# Reshaping an antibody against a DUF1883 domain-containing protein

A phenylalanine on a surface loop sits at the heart of this binding site on a DUF1883 domain-containing protein from Pseudomonadota. Charged residues precede it along the loop, and two glycines follow, leading into a strand. The binder is an antibody Fv. All structures and binding outcomes here are computed rather than measured, so they may be mistaken.

Target sequence: MKFLHTREHLEEGDVVVVQCSHQCNVRLTTDTNFSRFKQGGRHEYFGGFYKMLPARIAAPSTGYWNITIDIGGGSATITHSINIIRNS

Starting antibody: VH: QVQLVQSGAEVKKPGSSVKVSCKASGYIFDLYAISWVRQAPGQGLEWMGRIDSQLDIINYAQKFQGRVTITADKSTSTAYMELSSLRSEDTAVYYCARTPPSGGFTASFNYWGQGTTVTVSS VL: QSVLTQPPSASGTPGQRVTISCSGSSSNIGDADVNWYQQLPGTAPKLLIYDNNQRPRGVPDRFSGSKSGTSASLAISGLQSEDEADYYCAALDFDLNAIVFGGGIKLTVL

Modelled complex:
Amino acid sequence: MKFLHTREHLEEGDVVVVQCSHQCNVRLTTDTNFSRFKQGGRHEYFGGFYKMLPARIAAPSTGYWNITIDIGGGSATITHSINIIRNS
Amino acid sequence: QVQLVQSGAEVKKPGSSVKVSCKASGYIFDLYAISWVRQAPGQGLEWMGRIDSQLDIINYAQKFQGRVTITADKSTSTAYMELSSLRSEDTAVYYCARTPPSGGFTASFNYWGQGTTVTVSS
Amino acid sequence: QSVLTQPPSASGTPGQRVTISCSGSSSNIGDADVNWYQQLPGTAPKLLIYDNNQRPRGVPDRFSGSKSGTSASLAISGLQSEDEADYYCAALDFDLNAIVFGGGIKLTVL
């Protein structure tokens, strides 16, 4: 599966803001659920398919989170940005 | 502070409808979804459905499909649950709860409304 | 008609350790994290444990959760009179695409 990935340390309430050149899937997962995602298994995540961008996902808890972006397995070149608005 | 304030108690006749409101404050409304959970007297908790207004996702428990309508008004940060064709067994306390952040679907509800008592009697 | 099964009641004395169980299936507890709620009479439920074993801020460390296979447990050590309440387990059910709760267990502190 083709996807873009970064792993970030987030504090609870930080907001992950994803811009994308295409409507896309954006997922925020724990390490455990990221492993399930890579294996094609059932997994818990925050996010989904965003028809309206930017996607905005608040961090559910403090810790390391995996941010993934995909367009459902196509070969299109996507441009993107990931911004984190820190909860202050 | 995160707060969910629900509309007041209602007494309804069988066959009618009830609409309960849940006004959210203390957070950006679109960043979190709202679930509705009810509890009949002396009974357990029963999930009814949820709305995620950022993603335009609404899910209903199968038991309530066709009788429940969950909506939200982003401009007033208010969610609504309407239950139609009321029966005596719909007598319960109805709760709204803020679910995990938008895009999540898990059973960890950290903020709850105070509950709205709906009594269905003839 | 609870999807998750809990015993209807449990009891203990102050200072004792009690364990509250919750049984499910592969479509819920097997694949999803378990959450626990405490409900005092006349009040809304309060999240007590999330993601199997995590405590929200303000929940005493004498509350702990665990999960094995399709079953989960809530343990309360150093039982106190204010622990007398109803306790519910909850999880996502992937087959039902719904949140499911246990039937609740009334804990009495003698």

Heavy-chain residues carry the prefix H:, light-chain residues carry L:, and target residues, such as that phenylalanine, F46, have none. Numbering is sequential along each chain and follows no antibody scheme.

At the start, CDR-H3 lies against F46, CDR-H1 and CDR-H2 meet the target's strands, and the light chain faces R42, H43 and E44. Each round makes one or more swaps in the template, meaning the best design so far, and is compared with it.

## Round 1: H:G104H

H:G104H is predicted to boost binding. In CDR-H3, glycine only grazes Y45, F46 and G47, whereas histidine rests against Y45. Giving that tyrosine a ring to lean on probably explains the gain. The swap joins the template.

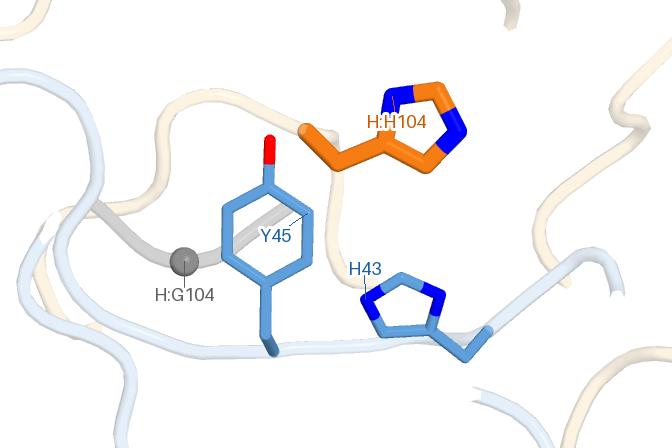
H:G104H near H43 and Y45, with the old binder laid onto the new pose, the old residue in gray, the new side chain in orange and target residues in blue. The close-ups each come from a single predicted structure, whose polar contacts are dashed; only those that persist from model to model count as bonds in the text.

## Round 2: H:T106Y + L:A32N

Predicted binding is weaker with H:T106Y + L:A32N. The CDR-H3 tyrosine keeps threonine's contact with F46, reaches E44 and Y45, and hydrogen-bonds to the Y45 backbone. The CDR-L1 asparagine merely brushes E44.

However, L:S26, L:D31 and L:D33 lose hydrogen bonds to R42, R36 and N33, respectively. Those losses may outweigh the new contacts, though either swap could be responsible. The template stands.

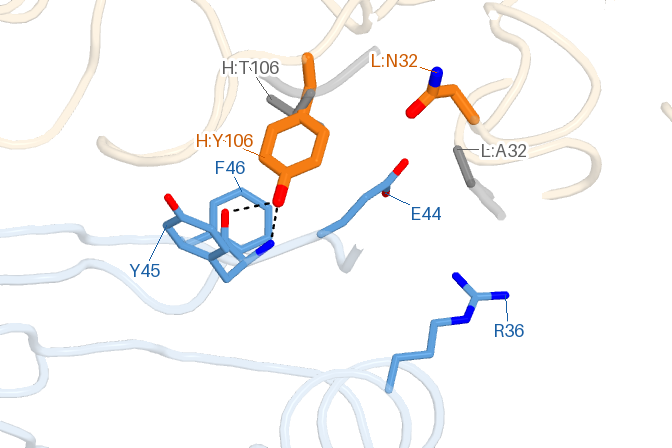
H:T106Y + L:A32N with target R36, E44, Y45 and F46.

## Round 3: L:D31Q + L:L92K

L:D31Q + L:L92K is predicted to diminish binding. Neutral glutamine in CDR-L1 still touches R42, but aspartate's salt bridge to it and the backbone hydrogen bond to R36 are gone, as is the L:S26 bond to R42. In CDR-L3, lysine gives up leucine's faint contact with E44. The missing charge pair is a plausible cause, and neither swap is kept.

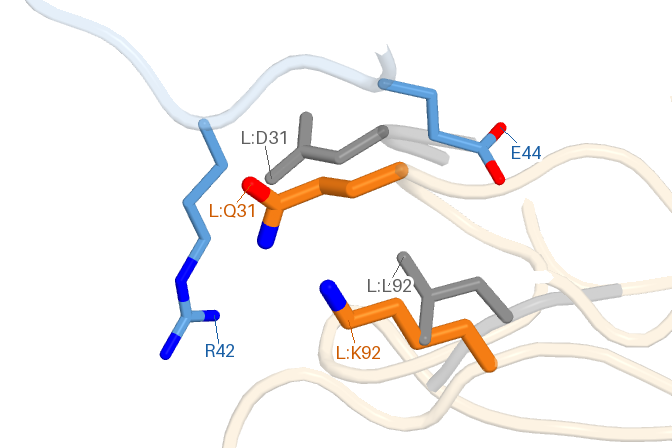
L:D31Q + L:L92K with target R42 and E44.

## Round 4: H:F105L + L:F94I

With H:F105L + L:F94I, predicted binding weakens. The L:F94 ring in CDR-L3 covers R42 and H43, while isoleucine scarcely reaches R42, suggesting that a broad, flat side chain suits this spot. Leucine in CDR-H3 loses only a glancing contact with E44.

Elsewhere, H:H104 gains contacts with E44 and Y45, but H:T106 leaves F46 and CDR-L1 loses hydrogen bonds to R36 and R42. The pair is dropped.

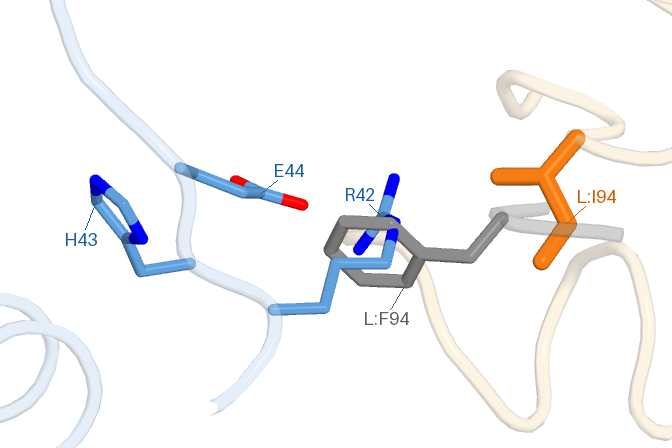
L:F94I beside target R42, H43 and E44.

## Round 5: L:D33R

L:D33R is predicted to diminish binding sharply. This CDR-L1 aspartate sits close to the like-charged E44, and arginine turns that repulsion into a salt bridge. Yet it forfeits a salt bridge with R36 and a hydrogen bond to N33, both helical residues, and L:Y50 slips off S61.

Placing a positive charge near R36 probably adds to the cost. Check all of a residue's neighbors before reversing its charge. The aspartate stays.

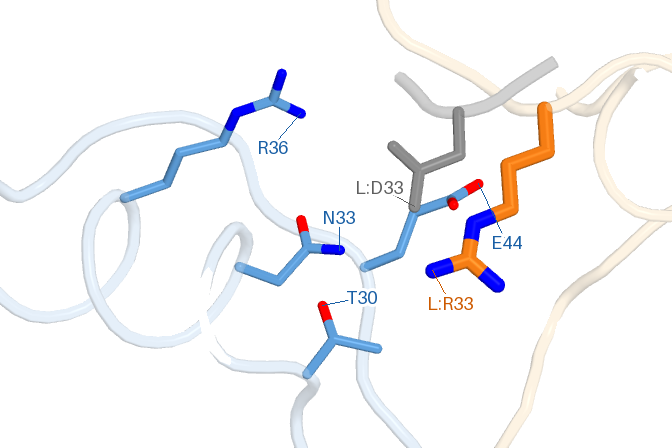
L:D33R among target T30, N33, R36 and E44.

## Round 6: H:P100L + L:D31T

H:P100L + L:D31T gives weaker predicted binding. Leucine in CDR-H3 holds F46 but loses P60, while threonine touches R42 without a salt bridge. H:T106 also loses F46, and the hydrogen bonds from L:S26 to R42 and L:D33 to N33 disappear. Both chains give something up, so the cost cannot be assigned to one swap. Neither is retained.

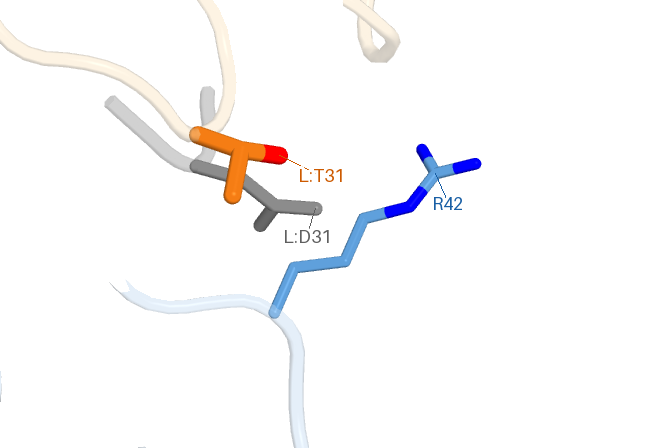
L:D31T next to target R42.

## Round 7: H:L55F + L:D33S

Predicted binding is about the same after H:L55F + L:D33S. In CDR-H2, leucine meets only Y50, whereas phenylalanine also spreads over G47 and G48. Serine hydrogen-bonds to E44 but abandons N33 and R36, and H:Q54 loses its bond to the R56 backbone. A gain and a loss may be cancelling. The template is unchanged.

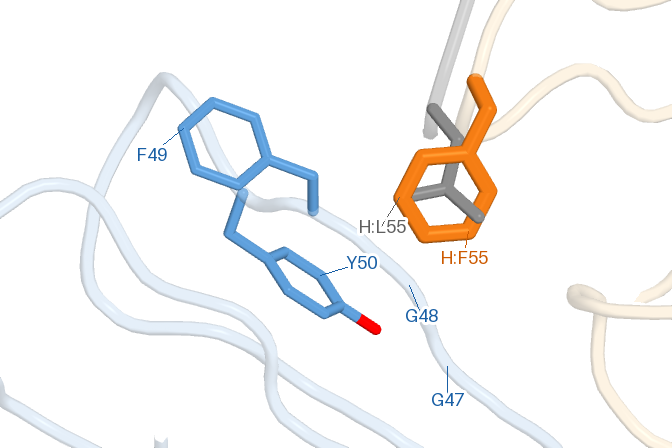
H:L55F alongside target G47, G48, F49 and Y50.

## Round 8: H:P100A

On its own, H:P100A is predicted to diminish binding. Proline touches both F46 and P60, but the smaller alanine reaches only F46. The lost nonpolar contact is a likely reason, and proline's rigid ring may also help shape CDR-H3. Proline remains.

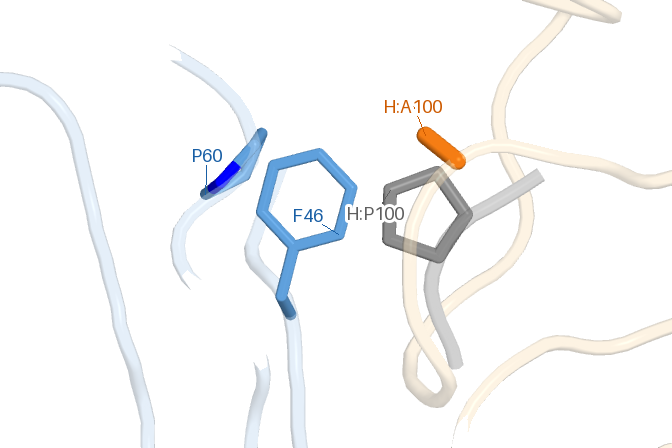
H:P100A with target F46 and P60.

## Round 9: H:L55N + H:P100A

Predicted binding is far weaker with H:L55N + H:P100A. Alanine again misses P60. Asparagine still meets Y50, although neighboring H:Q54 no longer rests against that ring.

The drop exceeds that of H:P100A alone, which points to an added cost from asparagine in this background. Its short, polar side chain may be a poorer partner for Y50 than leucine. Both swaps are discarded.

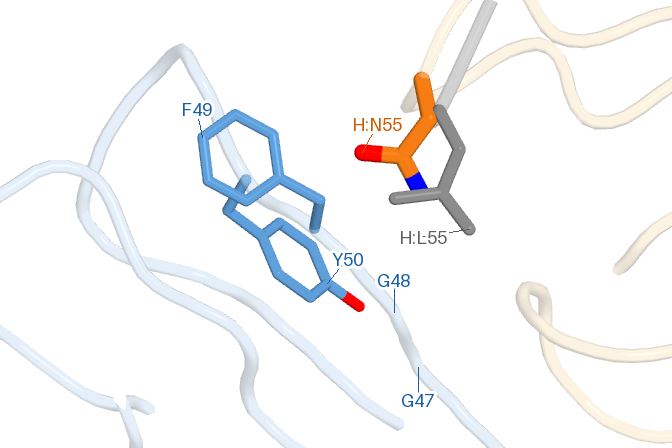
H:L55N near target G47, G48, F49 and Y50.

## Round 10: L:A32W

L:A32W leaves predicted binding weaker. Alanine hardly meets R36 and E44, whereas tryptophan presses against R42 and E44, and H:H104 gains contacts from E44 to F46. In exchange, H:Y32 loses A58, H:T106 loses F46, and L:D31 loses its hydrogen bond to R36. The bulky ring seems to shift how the whole antibody sits, and the template keeps alanine.

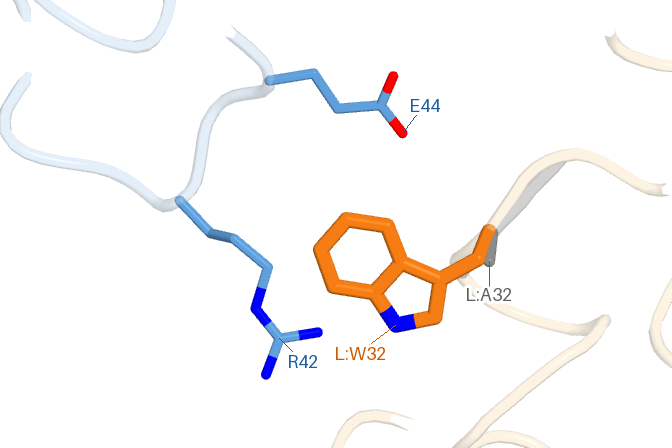
L:A32W by target R42 and E44, with the old binder laid onto the new pose.

## Round 11: H:L55F + H:S108R

H:L55F + H:S108R is predicted to boost binding. Phenylalanine again covers Y50 and the glycines G47 and G48, whose lack of side chains can let a ring approach the backbone. In CDR-H3, serine has no lasting target contact, but the longer arginine hydrogen-bonds to S61.

Unlike in round 7, L:D33 is preserved. Either swap may contribute, and both enter the template.

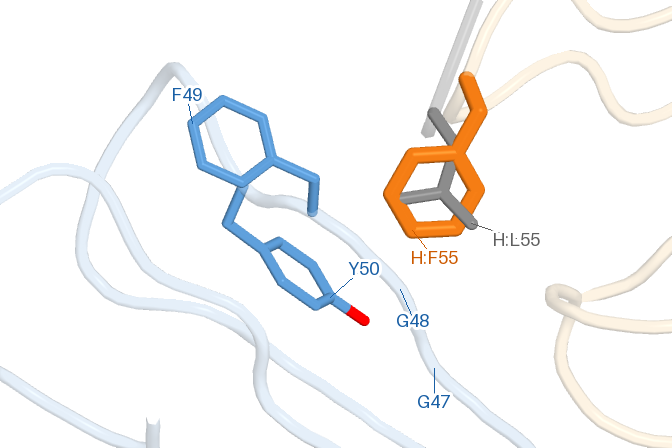
H:L55F with the target stretch from G47 to Y50.

## Round 12: H:Q54I + H:G103M

H:Q54I + H:G103M makes little difference to predicted binding. Isoleucine in CDR-H2 cannot form glutamine's hydrogen bond to the R56 backbone and only skims Y50. Methionine in CDR-H3 preserves the backbone bond with G47 and adds contact with G48 and F49, while H:R108 reaches F46. The added packing may offset the lost bond. Neither swap is adopted.

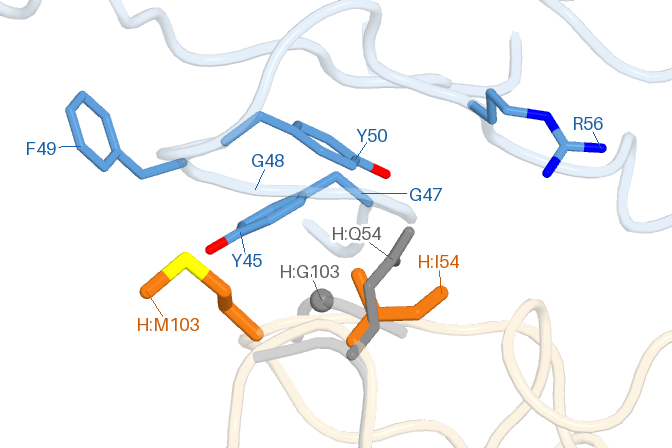
H:Q54I + H:G103M with target Y45, G47, G48, F49, Y50 and R56.

## Round 13: H:P100F + H:H104W

Predicted binding holds roughly steady with H:P100F + H:H104W. Phenylalanine spans F46 and P60 as proline does, suggesting that reaching both matters more than proline's rigidity. Tryptophan, despite its size, makes only light contact with H43 and Y45. The template keeps proline and histidine.

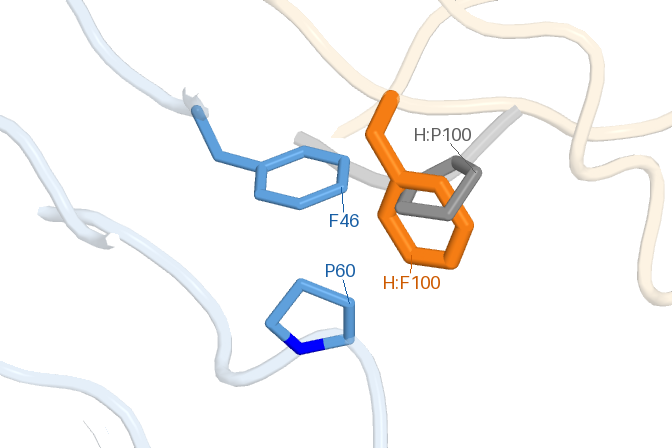
H:P100F beside target F46 and P60.

## Round 14: H:P101A + H:F105L

Predicted binding is stronger with H:P101A + H:F105L. Alanine gives up proline's contacts with I57, A58 and P60 but forms a backbone-to-backbone hydrogen bond with G47. Unlike proline, it has a backbone NH and more freedom to turn, which may help CDR-H3 settle along the target loop. H:R108 also gains contact with F46.

Leucine, like phenylalanine, only grazes E44. The contacts point toward alanine, but neither swap is tested alone. Both are carried forward.

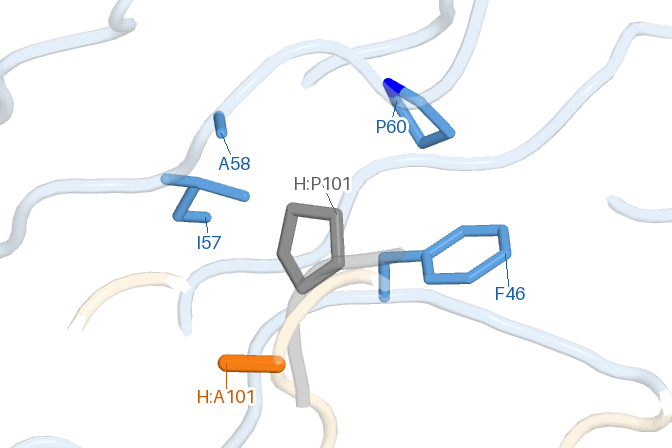
H:P101A with target F46, I57, A58 and P60.

## Round 15: H:L105I + L:A32V

H:L105I + L:A32V leaves predicted binding essentially unchanged. Isoleucine loses a marginal contact with E44, while valine settles against that residue. A modest increase in size at light position 32 appears easier to accommodate than tryptophan. The template stays as it is.

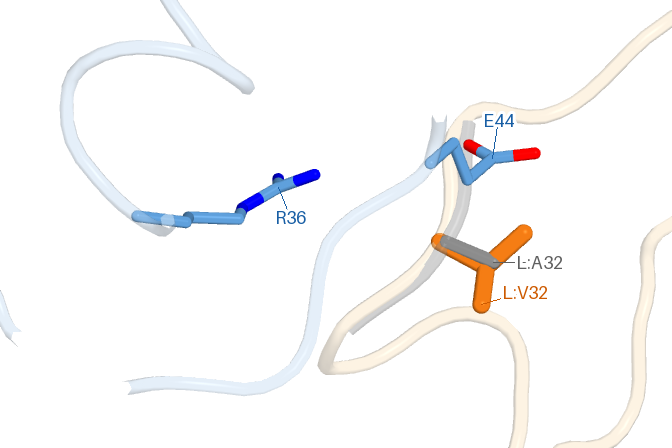
L:A32V near target R36 and E44.

## Round 16: H:F55Q + L:D95Q

Little changes in predicted binding with H:F55Q + L:D95Q. The heavy-chain glutamine replaces the ring's packing with a hydrogen bond to the G47 backbone. The CDR-L3 glutamine loses a salt bridge with R42, and H:R108 comes off F46.

The contacts do not fully explain why these losses cost so little, though heavy position 55 evidently can accept a polar residue. The pair is not kept.

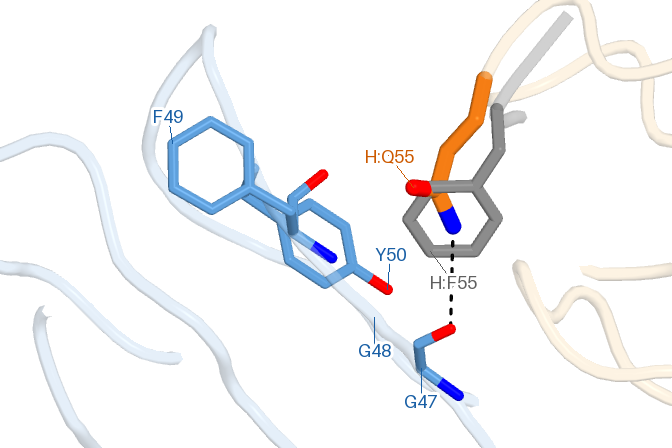
H:F55Q alongside target G47, G48, F49 and Y50.

## Round 17: L:Y50Q

With L:Y50Q, predicted binding stays about level. This framework tyrosine lies against S61, which glutamine only brushes. Meanwhile H:R108 gains a hydrogen bond to the P60 backbone and contact with W65, perhaps compensating. Tyrosine is retained.

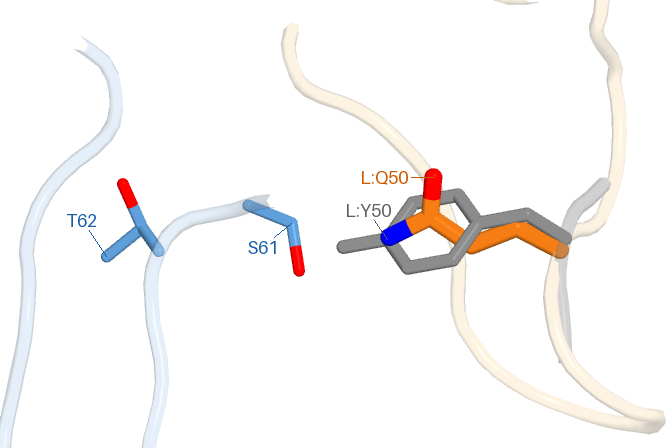
L:Y50Q next to target S61 and T62.

## What the target wants from a binder

The best design overall is the template from round 14, carrying H:L55F + H:P101A + H:G104H + H:F105L + H:S108R. Its predicted binding is far stronger than that of the start, and its interface is modelled with confidence.

Final antibody: VH: QVQLVQSGAEVKKPGSSVKVSCKASGYIFDLYAISWVRQAPGQGLEWMGRIDSQFDIINYAQKFQGRVTITADKSTSTAYMELSSLRSEDTAVYYCARTPASGHLTARFNYWGQGTTVTVSS VL: QSVLTQPPSASGTPGQRVTISCSGSSSNIGDADVNWYQQLPGTAPKLLIYDNNQRPRGVPDRFSGSKSGTSASLAISGLQSEDEADYYCAALDFDLNAIVFGGGIKLTVL

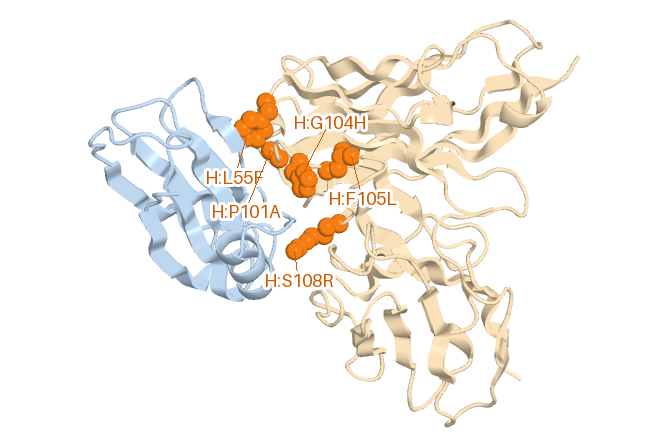
The whole final complex, with the target in pale blue, the antibody in pale orange and side chains that differ from the start as orange spheres.

The predictions favor a CDR-H3 that follows the target loop from Y45 to G47. Histidine at heavy position 104 meets Y45 and is the only gain traced to a single swap. Heavy position 100 does best with a ring that reaches both F46 and P60. The backbones of H:A101 and H:G103 bond to G47, H:T106 lies against F46, and the long H:R108 extends to S61.

On the strands, the favored design sets H:L31 and H:Y32 against A58 and bonds H:Q54 to Y50 and R56. Heavy position 55 appears to suit a side chain long enough to reach G47, whether phenylalanine or glutamine.

In the light chain, the predictions favor aspartates at 31 and 33, facing R42 and R36, an aromatic ring at 94 and a small residue at 32. The evidence for 31 and 94 comes from paired swaps, and the charge at 95 appears less important.

They disfavor arginine at light 33, tryptophan at light 32 and alanine at heavy 100, especially together with asparagine at heavy 55. Above all, they caution against buying new contacts at the expense of CDR-L1's hydrogen bonds and salt bridges with the target's arginines.